Side-chain swaps in a minibinder against a phospholipid:diacylglycerol acyltransferase

The binder covered a largely helical surface of its target, a phospholipid:diacylglycerol acyltransferase protein from the Terrabacteria group, where aromatic and aliphatic side chains lay beside an acid-rich stretch.

Target sequence: MNCLVCSEQKHFYDQVRVRKEVFIIEQKVPIEEEYDVYDSDAIQFIVYDGEKPVGAARYRIVKKRGKIERVCILKEYRKKGVGRLLMNSMENHIKLHADVNELILNSQCTALDFYRRLGYQEFGDLFLDANIEHKSMKKLI

Starting binder, 67 residues: MSEEEEEKLKKFLKLFEKHLKRLLKTLEEDLKKVKNPDDFEKFRKKVEQKVERIVFIFKFIFEELFQ

Folding the sequences together gives this model.
Amino acid sequence: MNCLVCSEQKHFYDQVRVRKEVFIIEQKVPIEEEYDVYDSDAIQFIVYDGEKPVGAARYRIVKKRGKIERVCILKEYRKKGVGRLLMNSMENHIKLHADVNELILNSQCTALDFYRRLGYQEFGDLFLDANIEHKSMKKLI
Amino acid sequence: MSEEEEEKLKKFLKLFEKHLKRLLKTLEEDLKKVKNPDDFEKFRKKVEQKVERIVFIFKFIFEELFQ
Repeated sequence: MNCLVCSEQKHFYDQVRVRKEVFIIEQKVPIEEEYDVYDSDAIQFIVYDGEKPVGAARYRIVKKRGKIERVCILKEYRKKGVGRLLMNSMENHIKLHADVNELILNSQCTALDFYRRLGYQEFGDLFLDANIEHKSMKKLI
Repeated sequence: MSEEEEEKLKKFLKLFEKHLKRLLKTLEEDLKKVKNPDDFEKFRKKVEQKVERIVFIFKFIFEELFQ
């Protein structure tokens, strides 16, 4: 398993295809909501198993916080450490390259335990995004 | 062209316009921060990178709508 910052066209193509499989096909997110105006600004991440793209995410800086978004893993690769690898890679990149001391994300309610085990704490109220229940979470770094 | 294809084109164009407006706003704000030749070179590279990424994503969206 290898996690990369997307830096060439193949990486970006593979990154959006993993997101299509998980968010659009599996979760039925509309295409105009999935690929939003922030995609051109975000730092994009891709996870490969050999040549196969299996995980994707992005982060951007919002109000001096690292906002982690679009975390997704192909169904057959879930619960095999891919998510932890992806989050660790992003967190390390943020620590090295961004002048921020806090990470934030909006977790689907089914993923709260995953982020809790990585040191994130819930805050705020439940909300709907693309008809899926979410909870905001944060972590000091 | 079918009615369905026309609706997909309208969706594409509306989405593209939204992204272009955001890009232009971002670049205008960044231009205000340019104070010297070094800032200008960083701005030039940023413009090039953002244009390349927006072209890539809209080519991908177009293919997805009309595959």

The binder's first helix ran along target residues from Glu32 to Asp41. Its second helix covered target Phe12, Tyr13, Val16, Ile31 and Tyr35, between salt bridges to target Asp41 and Lys20. All structures and effects were computed predictions, and nothing was measured in a laboratory. Each step made one swap in the incumbent, the best design so far, and the swap was discarded unless stated otherwise.

Step 1. Binder glutamine 67, a loop residue without lasting target contact, was changed to isoleucine. Computed binding was essentially unchanged. Isoleucine also found no steady partner, suggesting that this chain end lay outside the interface.

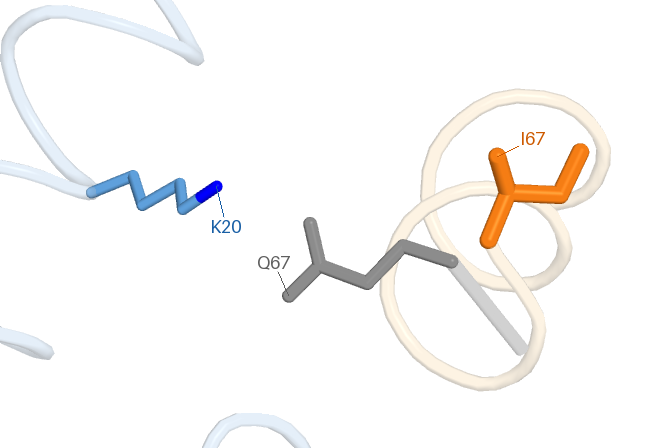
Glutamine 67 to isoleucine near target Lys20, with the old side chain gray, the new one orange and target residues blue. In every panel, a dashed line is a polar contact in that particular model; some don't hold up in repeat predictions, and the text doesn't count them.

Step 2. Binder histidine 19, which hydrogen-bonded to the backbone of target Tyr35 and touched target Asp36 and Val37, was changed to leucine. The predicted effect was negative. Leucine kept only the Val37 contact, and its inability to form the hydrogen bond probably contributed to the loss.

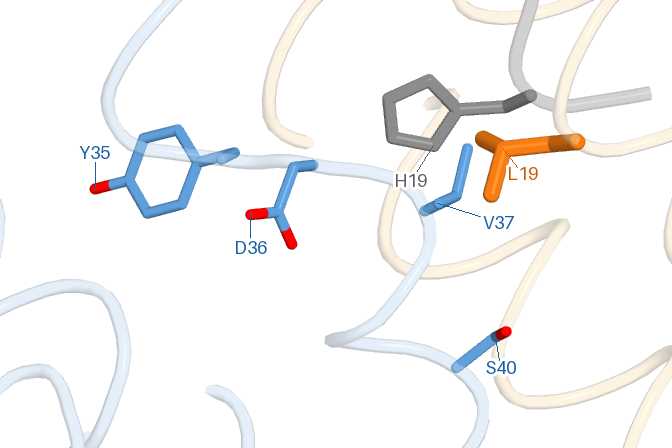
Histidine 19 to leucine, with target Tyr35, Asp36 and Val37.

Step 3. Binder arginine 53 was changed to alanine. It had rested against target Phe12 and Ser40 and hydrogen-bonded to the target backbone at Asp39 and Ser40. The variant underperformed in silico. It could not be placed reliably on the target, but a methyl group was presumably too short to maintain these contacts.

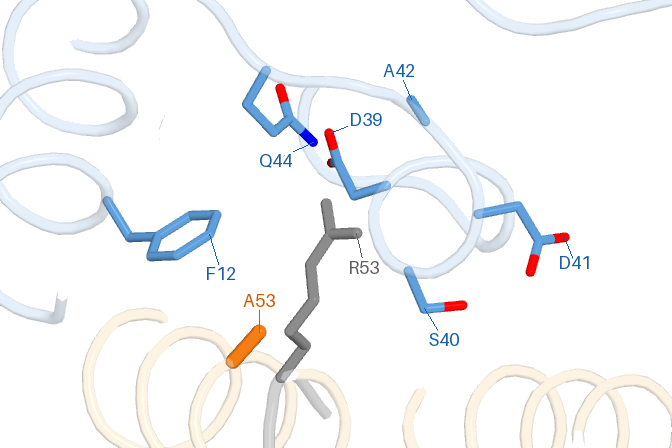
Arginine 53 to alanine, with target Phe12, Asp39 and Ser40.

Step 4. Binder lysine 50, salt-bridged to target Asp41, was changed to isoleucine. The predicted effect was neutral. Isoleucine only grazed target Ser40, while binder His19 and Arg22 gained hydrogen bonds to the backbone of target Val37. The bridge appeared dispensable, or else was compensated for.

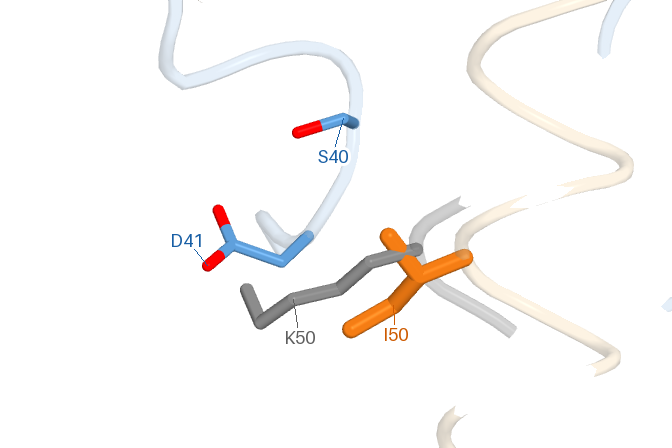
Lysine 50 to isoleucine, with target Ser40 and Asp41.

Step 5. Binder phenylalanine 60, seated against target Tyr13, Val16 and Tyr35, was changed to tryptophan. Computed binding went down. Tryptophan kept Tyr35 but traded the other two for target Lys20, Ile24 and Ile31, suggesting that the larger ring did not fit the original site.

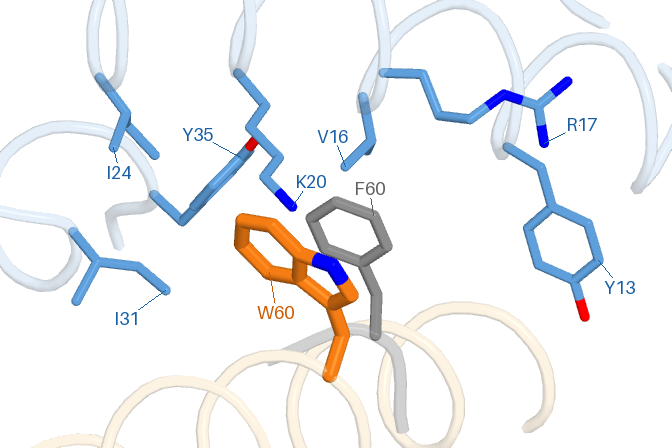
Phenylalanine 60 to tryptophan, with target Tyr13, Val16, Lys20, Ile24, Ile31 and Tyr35.

Step 6. Binder phenylalanine 56, which touched target Phe12, Tyr13 and Val16, was changed to tryptophan. The variant matched the incumbent in silico. Tryptophan retained Tyr13 and Val16 but lost Phe12, so extra aromatic bulk seemed tolerated without being useful.

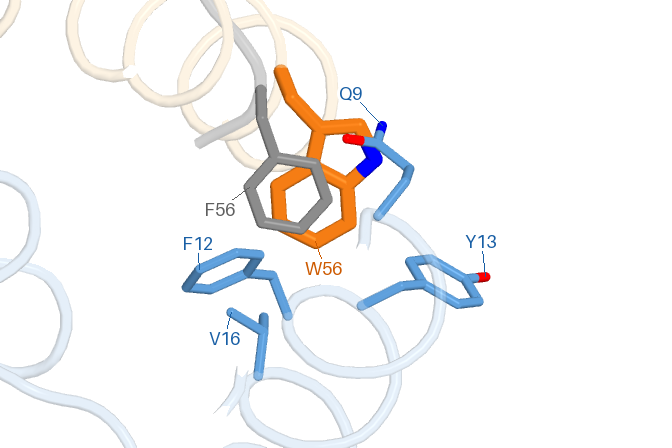
Phenylalanine 56 to tryptophan, with target Phe12, Tyr13 and Val16.

Step 7. Binder glutamate 64, which touched target Ile31 and formed a salt bridge with target Lys20, was changed to arginine. A predicted loss followed. Arginine still reached Ile31 but put a positive charge beside Lys20, probably turning attraction into repulsion.

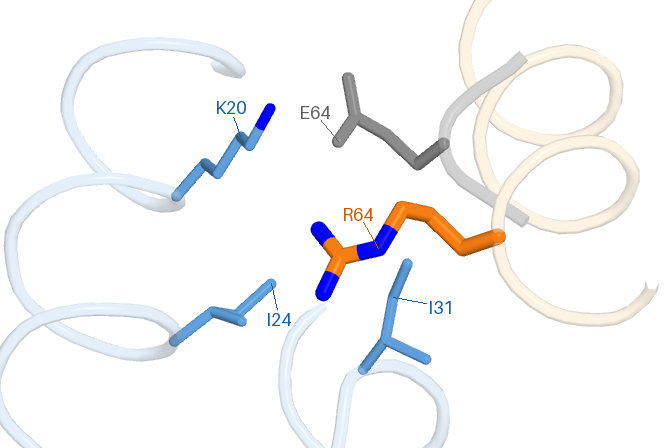
Glutamate 64 to arginine, with target Lys20 and Ile31.

Step 8. Binder isoleucine 57, which lay against target Tyr35, was changed to aspartate. Computed binding went down sharply. No dependable model of the complex emerged; a likely cause was the cost of burying a charge against an aromatic ring, close to the target's acidic stretch.

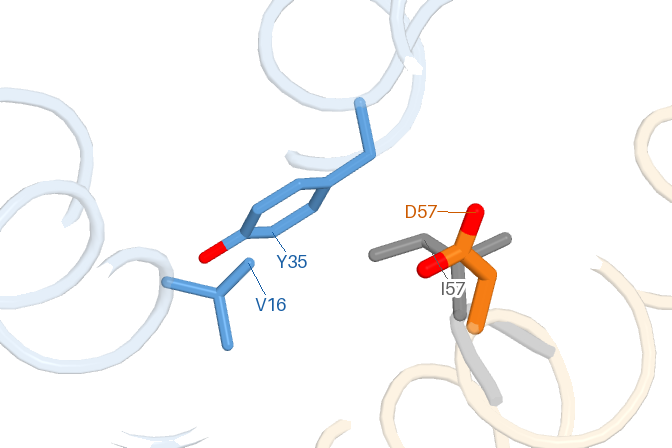
Isoleucine 57 to aspartate, with target Val16 and Tyr35.

Step 9. Binder isoleucine 61, in contact with target Ile31 and Tyr35, was changed to alanine. The predicted effect was negative. The binder's placement became uncertain, plausibly because alanine left this hydrophobic space unfilled.

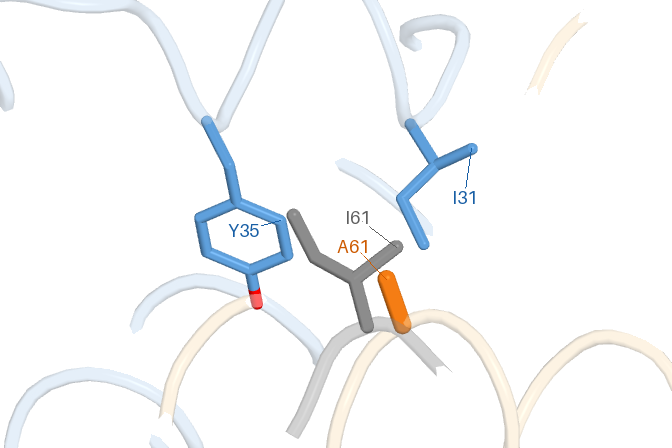
Isoleucine 61 to alanine, with target Ile31 and Tyr35.

Step 10. Binder arginine 22, which lay over target Val37 and Tyr38 and formed a salt bridge with target Asp41, was changed to tyrosine. The predicted gain was large, and the variant became the incumbent. Tyrosine kept both packing partners and hydrogen-bonded to Asp41, while binder Ile57 gained contact with target Asp39. A rigid ring may have covered this patch better than a flexible, charged chain.

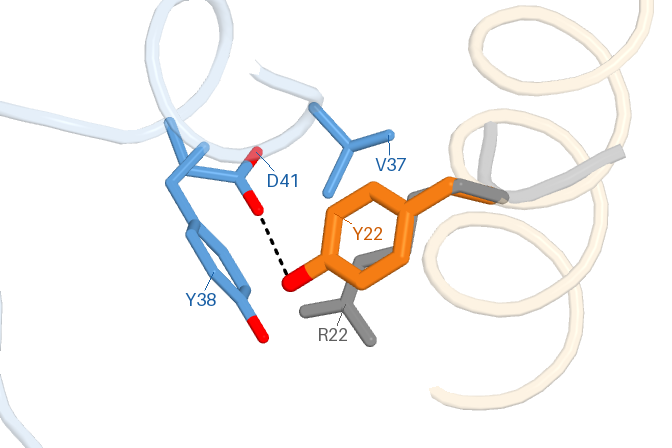
Arginine 22 to tyrosine, with target Val37, Tyr38 and Asp41.

Step 11. Binder glutamate 48, which had no persistent target partner, was changed to lysine. Computed binding held level. Lysine likewise stayed clear of the target, which probably explained why reversing the charge mattered little.

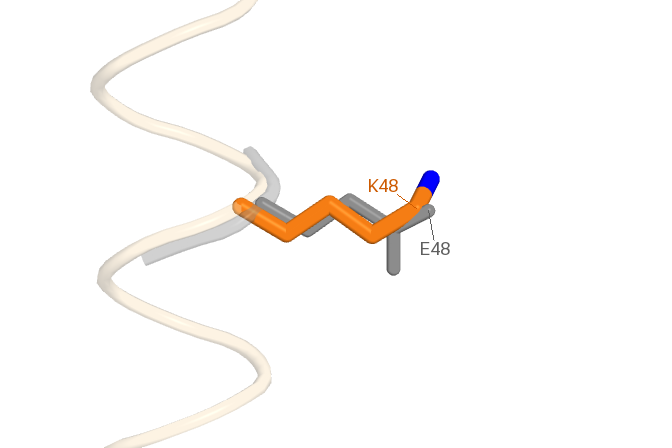
Glutamate 48 to lysine, with no target residue near enough to draw.

Step 12. Binder arginine 53 was changed to histidine. In the incumbent it touched target Phe12 and Ser40 and hydrogen-bonded to the target backbone at Asp39, Ser40 and Ala42. The predicted effect was neutral. Histidine lacked those bonds but leaned on Asp39 and Ser40. Set against alanine in step 3, this suggested that filling the space mattered more than the hydrogen bonds, although the incumbents differed.

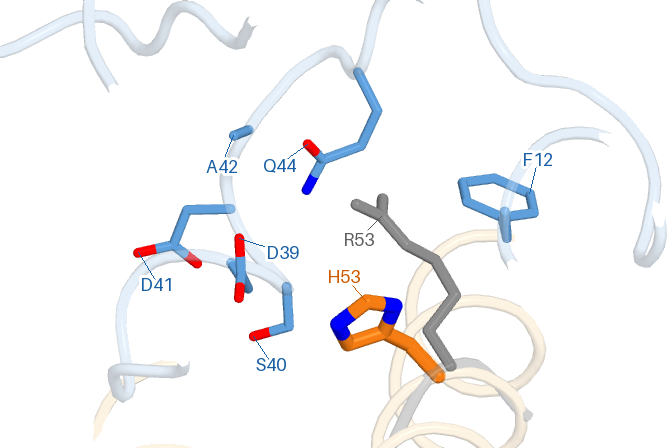
Arginine 53 to histidine, with target Phe12, Asp39, Ser40 and Ala42.

Step 13. Binder isoleucine 61, resting on target Ile31 and Tyr35, was changed to tyrosine. The variant underperformed heavily in silico. The new ring touched only Ile31, and binder Phe60 lost contact with target Tyr13. Since alanine had also fared poorly, the site appeared to need a medium-sized hydrophobic side chain.

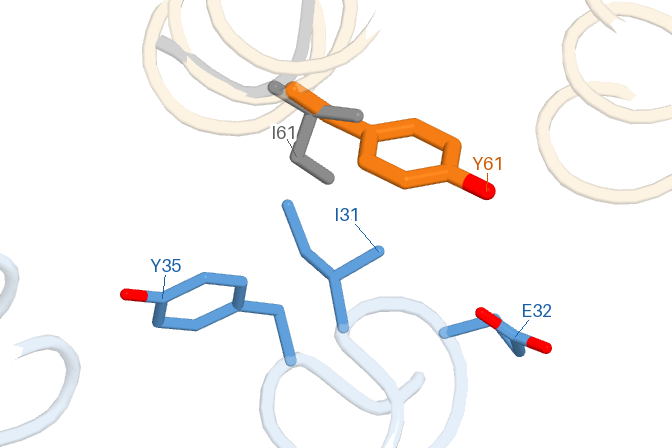
Isoleucine 61 to tyrosine, with target Ile31, Glu32 and Tyr35.

Step 14. Binder lysine 50, still paired with target Asp41, was changed to glutamate. Computed binding went down. Glutamate touched target Ser40, and binder Arg53 lost its hydrogen bonds to target Ser40 and Ala42. Because isoleucine had been tolerated, repulsion from Asp41 was a likelier cause than the missing bridge.

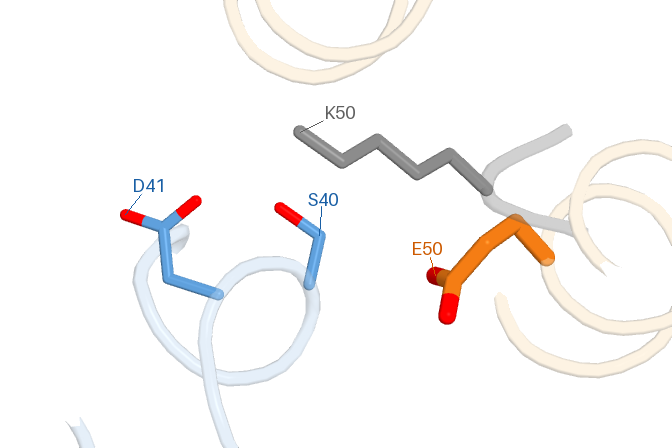
Lysine 50 to glutamate, with target Ser40 and Asp41.

Step 15. Binder phenylalanine 56, lying against target Phe12, Tyr13 and Val16, was changed to threonine. The variant outperformed the incumbent in silico and replaced it. Threonine kept Phe12 and Tyr13 and hydrogen-bonded to target Gln9, while binder Ile57 gained contacts with target Phe12 and Tyr35. The new bond and repacking around a smaller side chain may both have helped. Binder Tyr22 lost its hydrogen bond to target Asp41, suggesting that this bond was not essential.

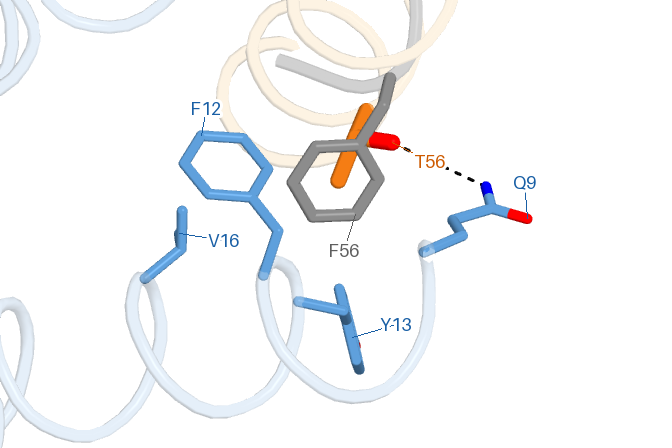
Phenylalanine 56 to threonine, with target Gln9, Phe12, Tyr13 and Val16.

Step 16. Binder tyrosine 22, covering target Val37 and Tyr38, was changed to isoleucine. A large predicted loss resulted. Isoleucine reached only Val37, binder Lys18 lost contact with that residue, and binder His19 lost its hydrogen bond to target Tyr35. Reaching Tyr38, as both arginine and tyrosine had, seemed to matter more than hydrophobicity alone.

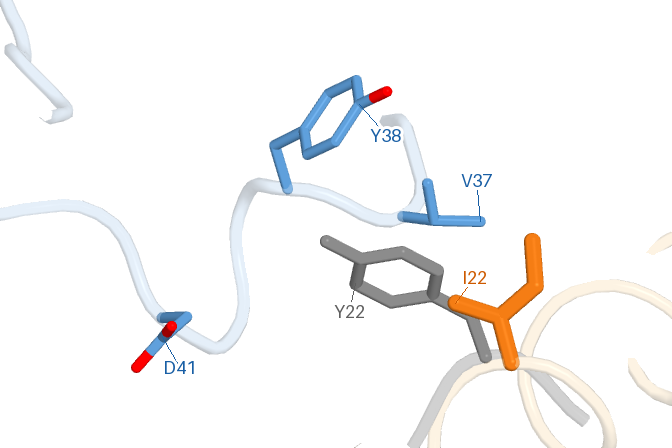
Tyrosine 22 to isoleucine, with target Val37, Tyr38 and Asp41.

Step 17. Binder lysine 18, which leaned on target Val37, was changed to methionine. Computed binding stayed about the same. Methionine merely brushed Val37, suggesting a peripheral position. Elsewhere, binder Phe60 gained contacts with target Tyr13 and Arg17 while binder Glu64 lost its bridge to target Lys20, shifts that may have offset each other.

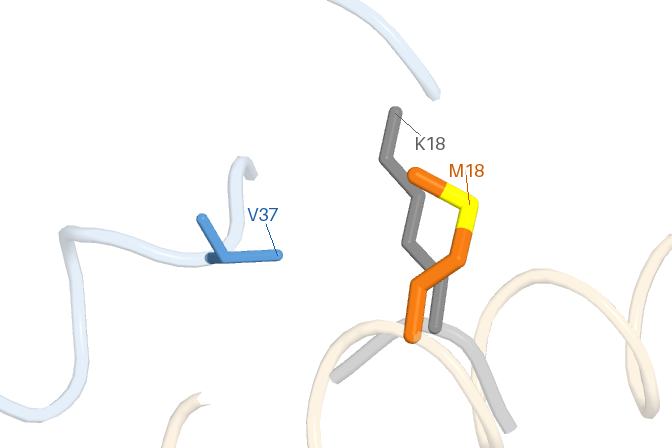
Lysine 18 to methionine, with target Val37.

Step 18. Binder glutamate 52, which touched target Gln9, was changed to tyrosine. The predicted effect was negative. Tyrosine contacted target Glu8, Gln9 and Phe12 and hydrogen-bonded to the Gln9 backbone, so its own contacts did not explain the loss. The cost may have arisen elsewhere: binder Lys50 and Ile54 parted from target Ser40, and binder Arg53 lost its bond to target Asp39.

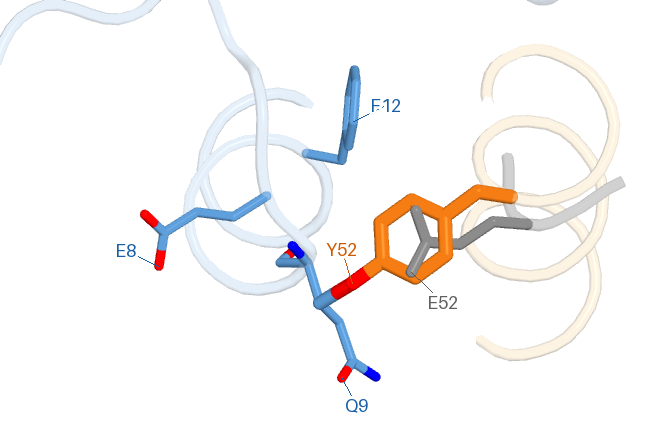
Glutamate 52 to tyrosine, with target Glu8, Gln9 and Phe12.

The best design carried two swaps, arginine 22 to tyrosine and phenylalanine 56 to threonine. It far outperformed the starting binder in silico, and its interface was predicted with confidence.

Final binder: MSEEEEEKLKKFLKLFEKHLKYLLKTLEEDLKKVKNPDDFEKFRKKVEQKVERIVTIFKFIFEELFQ

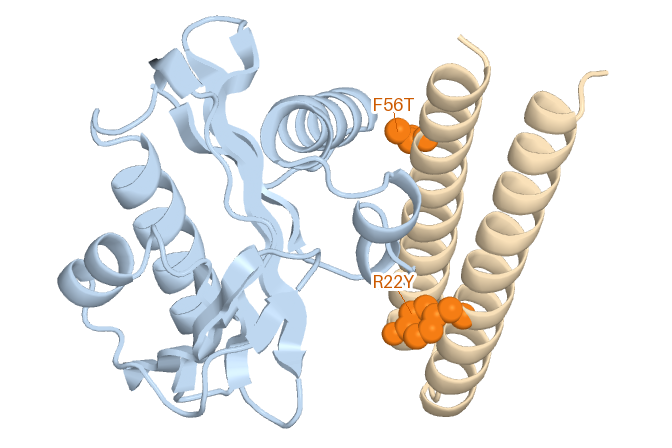
The final complex, with the target pale blue, the binder pale orange and the swapped side chains, Tyr22 and Thr56, as orange spheres.

Overall, the predictions favored a closely fitted hydrophobic center, with binder Ile57, Phe60 and Ile61 gathered around target Tyr35. On the first helix, they favored a hydrogen-bonding histidine at binder position 19 and a tyrosine at 22 spanning target Val37 and Tyr38. On the second, they favored small, polar threonine over an aromatic ring at 56, near target Gln9, and a side chain at 53 large enough to reach target Asp39 and Ser40, whether arginine or histidine. Binder positions 18, 48 and 67 tolerated the swaps tried.

The predictions disfavored aspartate at binder position 57, a larger ring at 60, a much smaller or larger residue at 61, and branched aliphatic replacements at 19 and 22. They also disfavored like charges facing each other, namely an acid at binder position 50 beside target Asp41 or a base at 64 beside target Lys20. Added contacts were no guarantee of a predicted gain, as tyrosine at binder position 52 showed.